# Nanobody design against the bacterial DNA-binding protein YwzG

Target sequence: MGNERELLKGNTPTLILAVLEEMPMHGYAIAQAIEKRSGDILKFKYGTLYPALYSLESAGLIAGQWEHLESERPRKTYSITEAGQAELSKRTAAWSLFSMAVNNIIEGVKREQPA

Starting nanobody: QVQLQESGGGLVQPGGSLRLSCAASGFTLSTYLMSWVRQAPGEGREWVSSIAGPEGSTFYAKSVKGRFTIARDNVKNTLYLLMDSLKSDDTAVYYCAKGDEGSGPRYDSWGQGTQVTVSS

Predicted complex (target, then binder):
């Protein structure tokens, strides 16, 4: 399997929602928050973050607002919506159950004594 | 590899028009904030215009609003700047710049620039 990109791809929505639950952020800050909180293990690559943000916004899970001063380039600040908070709770619960199930299997493999 | 290559600059008289092009490769142009940024001799870089994301939202600096139009062709993966009513103050090297992930504050790739000169 080999790289952080594959793991990040499967979990990007959950990570974005989790950091935005703390506070609104522009997209670059979201990427930085994920990298920092993961101990620099989960790093975004070219072209992966903005499509994910667009998808979440289109689904109503986050809301974006353009900020524009006439002499400066625009930037978009994102915030989590009520629907996004509900989705995060569902994904967090699902992850907890999945990780417990996987760990039970891994521990079972290591404790494969009776068989 | 990300590459940006500008073209279409030249010498024009005040009141004239030009169309700049920026051919993009190595990424899908419509998924990023894309900008035109200009630099006059001896000056810092000045943001001119942006087009952002799949929705195609457009933004203009006050100095060019109403005179310039940013556009893109997603099939050709090419960014454009249509410049009308050109003034001597528009003389500069014009750069195509790609925004970083998530419409952040920085540009992570730049073209080489194309010279626009407005003089009578």
């Amino acid at each position: 399997m080999g790289n952080e990109r594959e793991l990040l791809k499967g979990n990007t929505p959950t990570l974005i929602l989790a950091v935005l639950e703390e506070m609104p952020m522009h997209g670059y800050a979201i990427a930085q928050a994920i990298e920092k909180r993961s101990g620099d293990i989960l790093k975004f690559k070219y072209g992966t973050l903005y499509p994910a943000l667009y998808s979440l916004e289109s689904a109503g899970l986050i809301a974006g607002q353009w900020e524009h001063l006439e002499s400066e380039r625009p930037r978009k600040t994102y915030s989590i919506t009520e629907a996004g908070q509900a989705e995060l709770s569902k994904r967090t619960a699902a992850w907890s159950l999945f990780s417990m199930a996987v760990n039970n299997i891994i521990e079972g493999v290591k404790r494969e004594q009776p068989a | 590899q990300v590459q940006l290559q500008e073209s279409g600059g030249g010498l024009v008289q005040p009141g004239g028009s030009l169309r700049l092009s920026c051919a993009a490769s190595g990424f899908t142009l419509s998924t990023y904030l894309m900008s035109w940024v200009r630099q006059a001799p001896g000056e810092g870089r000045e943001w001119v215009s942006s087009i952002a994301g799949p929705e195609g939202s457009t933004f203009y600096a006050k100095s060019v609003k109403g005179r310039f139009t940013i556009a893109r062709d997603n099939v050709k993966n090419t960014l454009y700047l249509l410049m009308d009513s050109l003034k001597s103050d528009d003389t500069a090297v014009y750069y195509c710049a790609k925004g970083d992930e998530g419409s952040g504050p920085r540009y992570d790739s730049w073209g080489q620039g194309t010279q626009v000169t407005v003089s009578s």

The site on YwzG spans a helical patch around Tyr28 and Tyr50, the loop at Tyr46 and Gly47, and two strands with their connecting loop, from Trp66 to Tyr78. The starting nanobody meets it with all three CDRs and part of its framework. Residues are numbered sequentially along each chain, not by an antibody scheme. All structures and binding outcomes here are computed rather than measured.

## Candidate 1: E101G

Carrying E101G, the binder is predicted to bind less well than the starting design. In CDR3, Glu101 lies against target Tyr46, Gly47 and Leu49, hydrogen bonding to the backbone of the last two. Glycine has no side chain to fill this site, which may explain the loss, though the variant cannot be placed reliably.

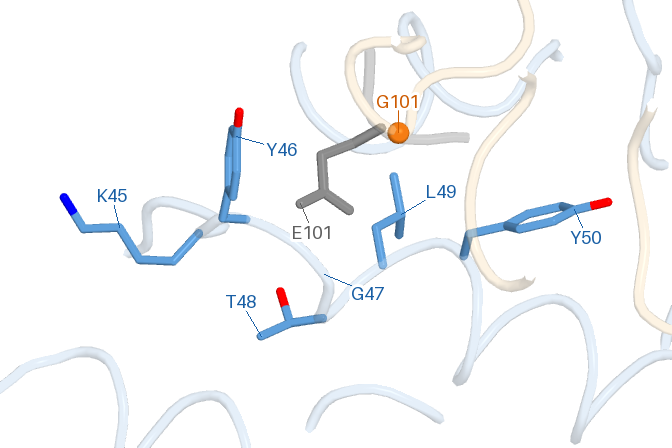
E101G laid onto the earlier pose near target Tyr46, Gly47 and Leu49, with the old side chain gray, the new one orange and target residues blue. Only one of the repeated predictions is pictured each time, with dashes for its possible hydrogen bonds; some don't hold up in repeat predictions, and the text doesn't count them.

## Candidate 2: T31M/G102E

With T31M/G102E in place, predicted binding improves on the start, and both mutations are carried forward. In CDR1, Thr31 only grazes target Tyr50 and Pro51, whereas Met31 rests on target Tyr54 and hydrogen bonds to Tyr50 through its own backbone.

In CDR3, Gly102's backbone bond to target Gly27 gives way to hydrogen bonds from Glu102 to the backbone of target Gly47, Thr48 and Leu49. A helix begins here, and its exposed amides should suit a carboxylate. Binder Glu101 moves over to target Tyr28 and Tyr78. Neither mutation can be credited alone.

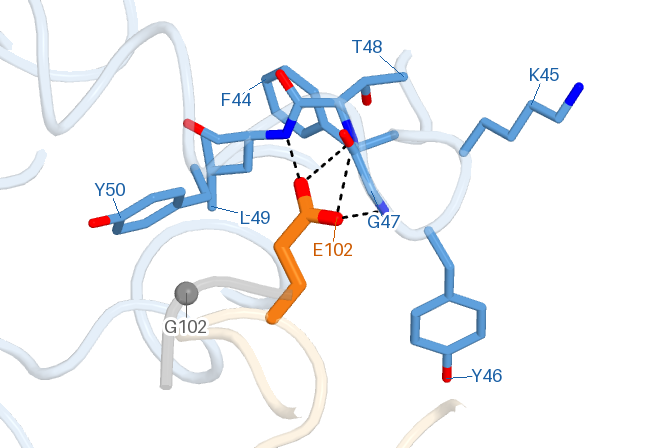
G102E beside target Tyr46, Gly47, Thr48 and Leu49.

## Candidate 3: S57I/R106I

This candidate carries S57I/R106I and is predicted to underperform the best design so far. Beforehand, Ser57 in CDR2 just brushes target Trp66, and the backbone of Arg106 in CDR3 hydrogen bonds to target Arg73. The variant has no dependable modelled position, so what either isoleucine does is unclear.

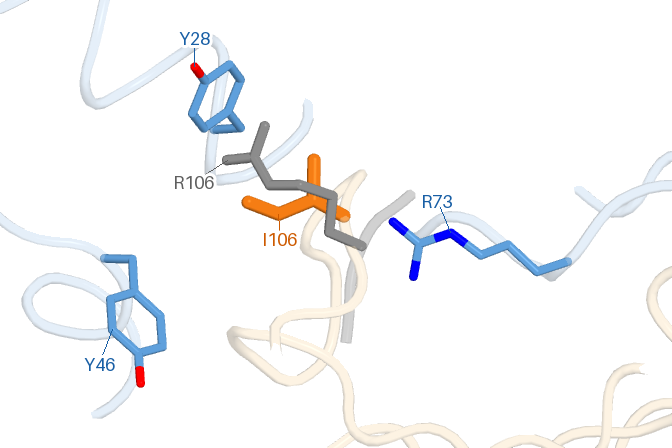
R106I near target Tyr28, Tyr46 and Arg73.

## Candidate 4: E101G

E101G, applied to candidate 2, yields a looser predicted binder. Here binder Glu101 sits among target Gly27, Tyr50, Leu53 and Tyr78 and shares a backbone hydrogen bond with Tyr28. Glycine scarcely reaches Tyr50, and the nanobody shifts. Binder Glu102 gains a salt bridge to target Lys76, but loses its bond to Gly47 and nears the like-charged target Glu57. The missing side chain probably helps hold the loop in place.

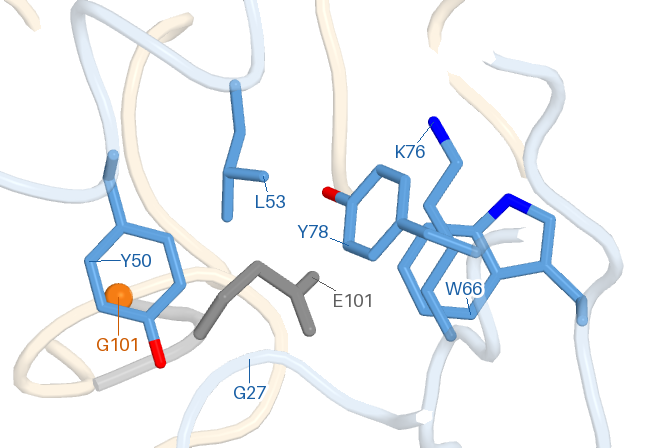
E101G among target Gly27, Tyr50, Leu53 and Tyr78.

## Candidate 5: S50G/F59P

Carrying S50G/F59P, the binder is severely impaired in predicted binding relative to the best design so far. In CDR2, Ser50 touches target Pro74, and Phe59 covers target Trp66, His68 and Pro74. No reliable complex emerges after the change. Proline removes an aromatic face and a backbone amide, while glycine adds flexibility, and either could unsettle this surface.

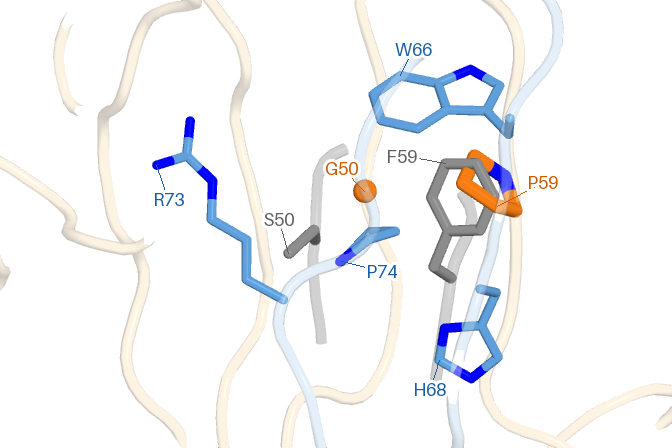
S50G/F59P facing target Trp66, His68 and Pro74.

## Candidate 6: E101T

With E101T in place, the binder is expected to bind worse than the best design so far. Thr101 touches only target Tyr46, giving up glutamate's contacts with target Gly27, Tyr28, Tyr50, Leu53 and Tyr78. Neighbouring Glu102 also lets go of target Gly47. A short, branched side chain seems unable to match glutamate's reach.

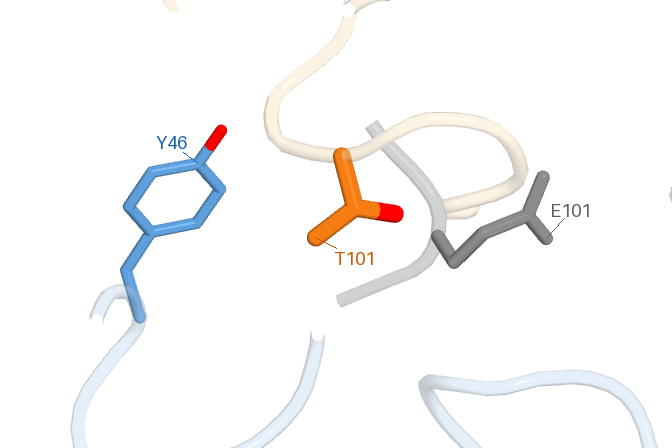
E101T near target Tyr46, with the old binder laid onto the new pose.

## Candidate 7: S50G/Y107F

This candidate carries S50G/Y107F and roughly matches the best design so far in predicted binding, so it is not kept. In CDR3, Phe107 leans on target Arg73 as tyrosine does, suggesting the hydroxyl is dispensable. Binder Gly50 loses the contact with target Pro74, while Glu101 gains contact with target Lys76. Tolerance of S50G here points to F59P as the likelier problem in candidate 5.

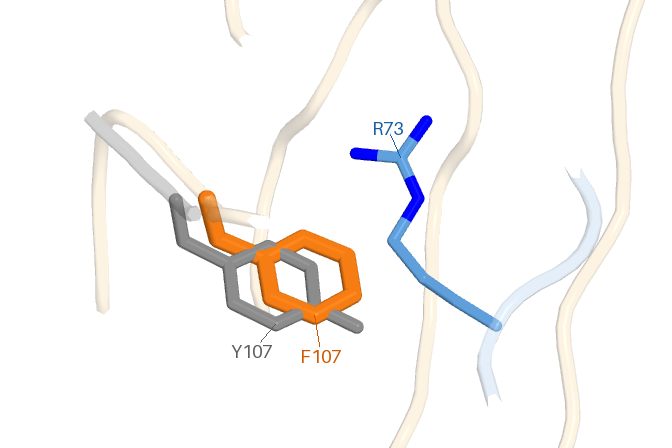
Y107F against target Arg73.

## Candidate 8: P54N

P54N, applied to the best design so far, yields a tighter predicted binder and is carried forward. In CDR2, Pro54 simply rests against target Tyr54, whereas Asn54 hydrogen bonds to it. Binder Tyr32 and Asp100 also close onto target Tyr50, and Glu101 onto target Trp66. The new bond and closer fit apparently outweigh a lost salt bridge between binder Glu55 and target Lys76.

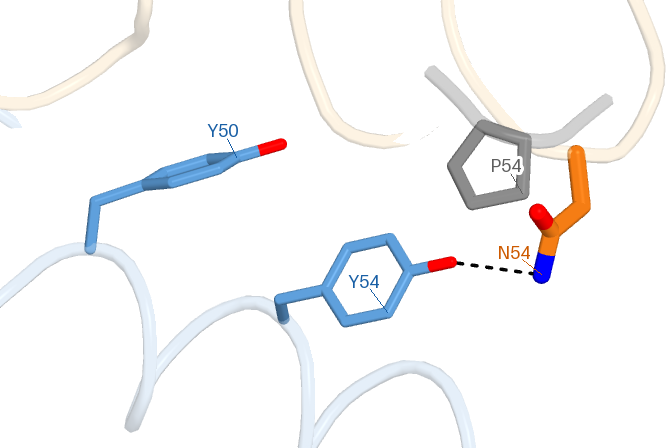
P54N beside target Tyr50 and Tyr54.

## Candidate 9: G104Y

Carrying G104Y, the binder improves in predicted binding and becomes the best design so far. In CDR3, Gly104 offers only a backbone hydrogen bond to target Arg73. Tyr104 instead lies against both Arg73 and Arg75, and binder Glu101 now reaches Arg75 too. Aromatic rings pair well with arginine's flat, charged group, a likely source of the gain.

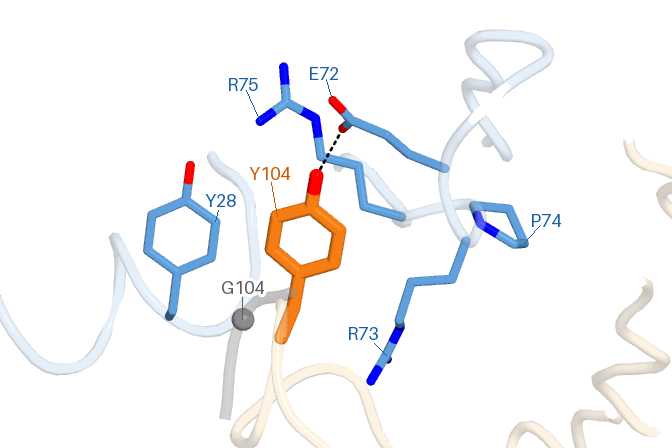
G104Y beside target Arg73, Pro74 and Arg75.

## Candidate 10: D100F/Y104S

With D100F/Y104S in place, predicted binding falls far below the best design so far. In CDR3, Phe100 spreads over target Tyr46, Gly47 and Tyr50 but lacks Asp100's backbone bond to target Arg73. Binder Ser104 trades the ring's packing against both arginines for a backbone bond to Arg73, and Glu101 approaches the like-charged target Glu57. Either mutation, or both, could be responsible.

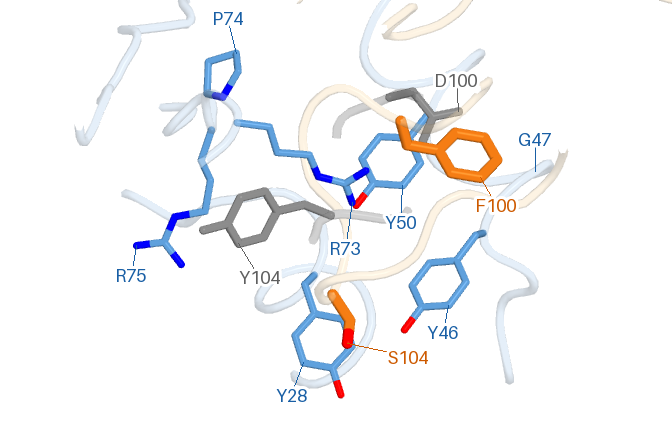
D100F/Y104S near target Tyr46, Tyr50, Arg73 and Arg75.

## Candidate 11: N54A/E102F

This candidate carries N54A/E102F and is predicted to trail the best design so far by a wide margin. Binder Ala54 touches target Tyr54 without hydrogen bonding. Binder Phe102 contacts target Tyr28, Ala31, Tyr46 and Leu49 but forfeits glutamate's bonds to the backbone of Gly47, Leu49 and Tyr50. Nonpolar contact seems a poor substitute for these bonds, although the two effects cannot be separated.

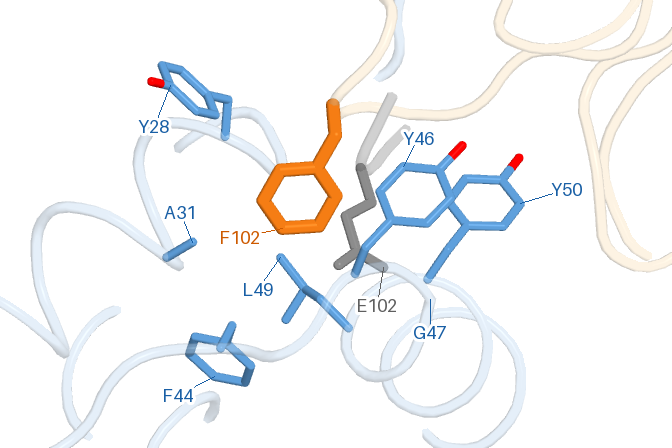
E102F among target Tyr28, Ala31, Tyr46 and Leu49.

## Candidate 12: E101G

E101G, applied to candidate 9, yields a much looser predicted binder. By now binder Glu101 contacts target Tyr50, Trp66, Arg75, Lys76 and Tyr78, and bonds to the backbone of Tyr28 and Lys76. With glycine the nanobody cannot be positioned with confidence, consistent with losing a central anchor.

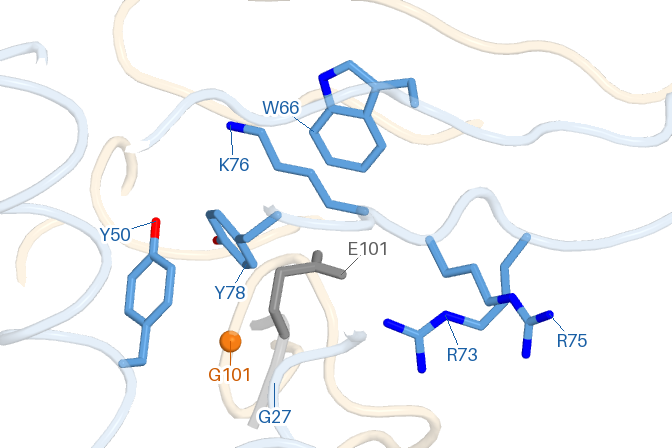
E101G among target Tyr50, Trp66, Arg75, Lys76 and Tyr78.

## Candidate 13: S103R

Carrying S103R, the binder is weaker in modelled binding than the best design so far. In CDR3, Ser103 hardly meets target Arg73, while Arg103 lies against target Tyr46 and hydrogen bonds to it. These added contacts do not explain the decline, though positive charge near Arg73 may carry a cost.

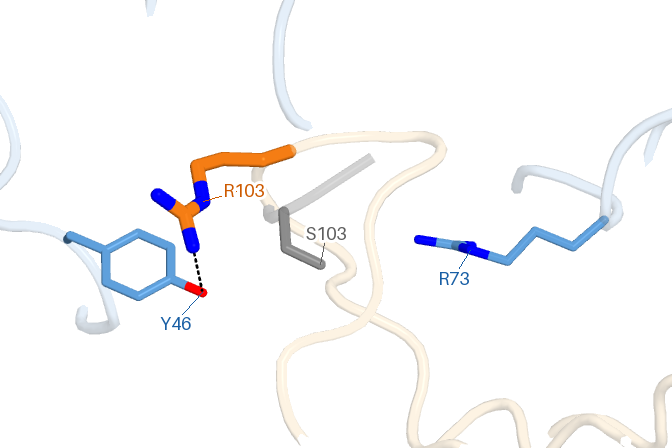
S103R near target Tyr46 and Arg73.

## Candidate 14: Y104N

With Y104N in place, the binder is expected to bind less well than the best design so far. Asn104 keeps contact with target Arg73 and bonds to the backbone of target Pro74, but no longer reaches Arg75. A small amide apparently cannot replace the ring's broad surface.

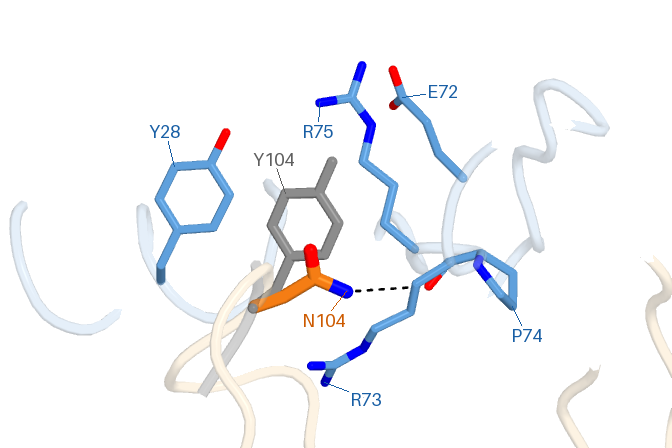
Y104N beside target Arg73, Pro74 and Arg75.

## Candidate 15: Y104D

This candidate carries Y104D and falls far short of the best design so far in predicted binding. Asp104 forms a salt bridge with target Arg75, but tyrosine's packing against both arginines disappears, as does binder Glu101's contact with Arg75. Covering these arginines seems to matter more than complementing their charge.

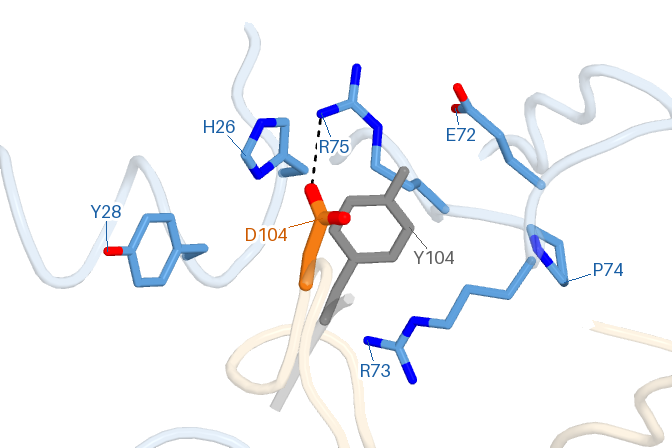
Y104D beside target Arg73 and Arg75.

## Candidate 16: E55M

E55M, applied to the best design so far, yields about the same predicted binding and is not kept. In CDR2, Glu55 hydrogen bonds to target Trp66, whereas Met55 finds no lasting contact. That bond therefore appears to contribute little.

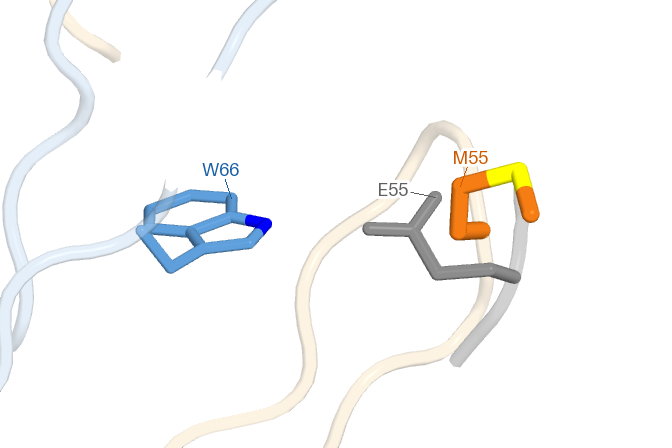
E55M near target Trp66.

## Candidate 17: Y104P

Carrying Y104P, the binder is predicted to bind far worse than the best design so far. Pro104 touches target Tyr28 instead of Arg73 and Arg75. Farther away, binder Met31 and Asn54 lose their hydrogen bonds to target Tyr50 and Tyr54, suggesting that proline's constrained backbone disturbs the fit beyond CDR3.

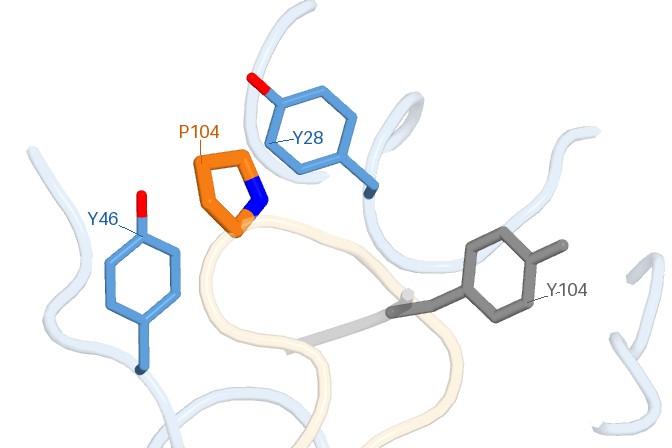
Y104P near target Tyr28 and Tyr46, with the old binder laid onto the new pose.

## Final design

The overall best is candidate 9, carrying T31M/P54N/G102E/G104Y. It is predicted to bind far better than the starting nanobody, and its interface is modelled with confidence.

Final sequence: QVQLQESGGGLVQPGGSLRLSCAASGFTLSMYLMSWVRQAPGEGREWVSSIAGNEGSTFYAKSVKGRFTIARDNVKNTLYLLMDSLKSDDTAVYYCAKGDEESYPRYDSWGQGTQVTVSS

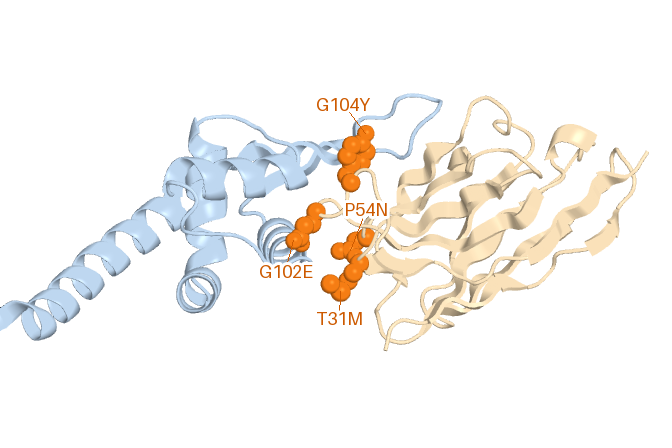
The final complex, with the target pale blue, the binder pale orange and side chains that differ from the start as orange spheres.

## What YwzG wants from a binder

The predictions favor a CDR3 with Glu101 reaching between the target's helices and strands, and tyrosine at 104 lying against target Arg73 and Arg75. Binder Glu102 appears well suited to the target backbone from Gly47 to Tyr50, although it is never changed alone. Beside target Tyr54, they favor a hydrogen-bonding asparagine at binder position 54, accompanied by Met31, whose separate contribution is unknown. Binder Trp47 and Phe59 provide aromatic cover around target His68 and Pro74.

Binder positions 50, 55 and 107 tolerate the substitutions tried. The predictions disfavor shortening Glu101, replacing Tyr104 with a small polar residue or proline, and placing arginine at 103. Proline at 59, isoleucine at 57 and 106, and phenylalanine at 100 or 102 are also suspect, though seen only in paired mutations. An extra salt bridge or hydrogen bond does not by itself ensure better predicted binding.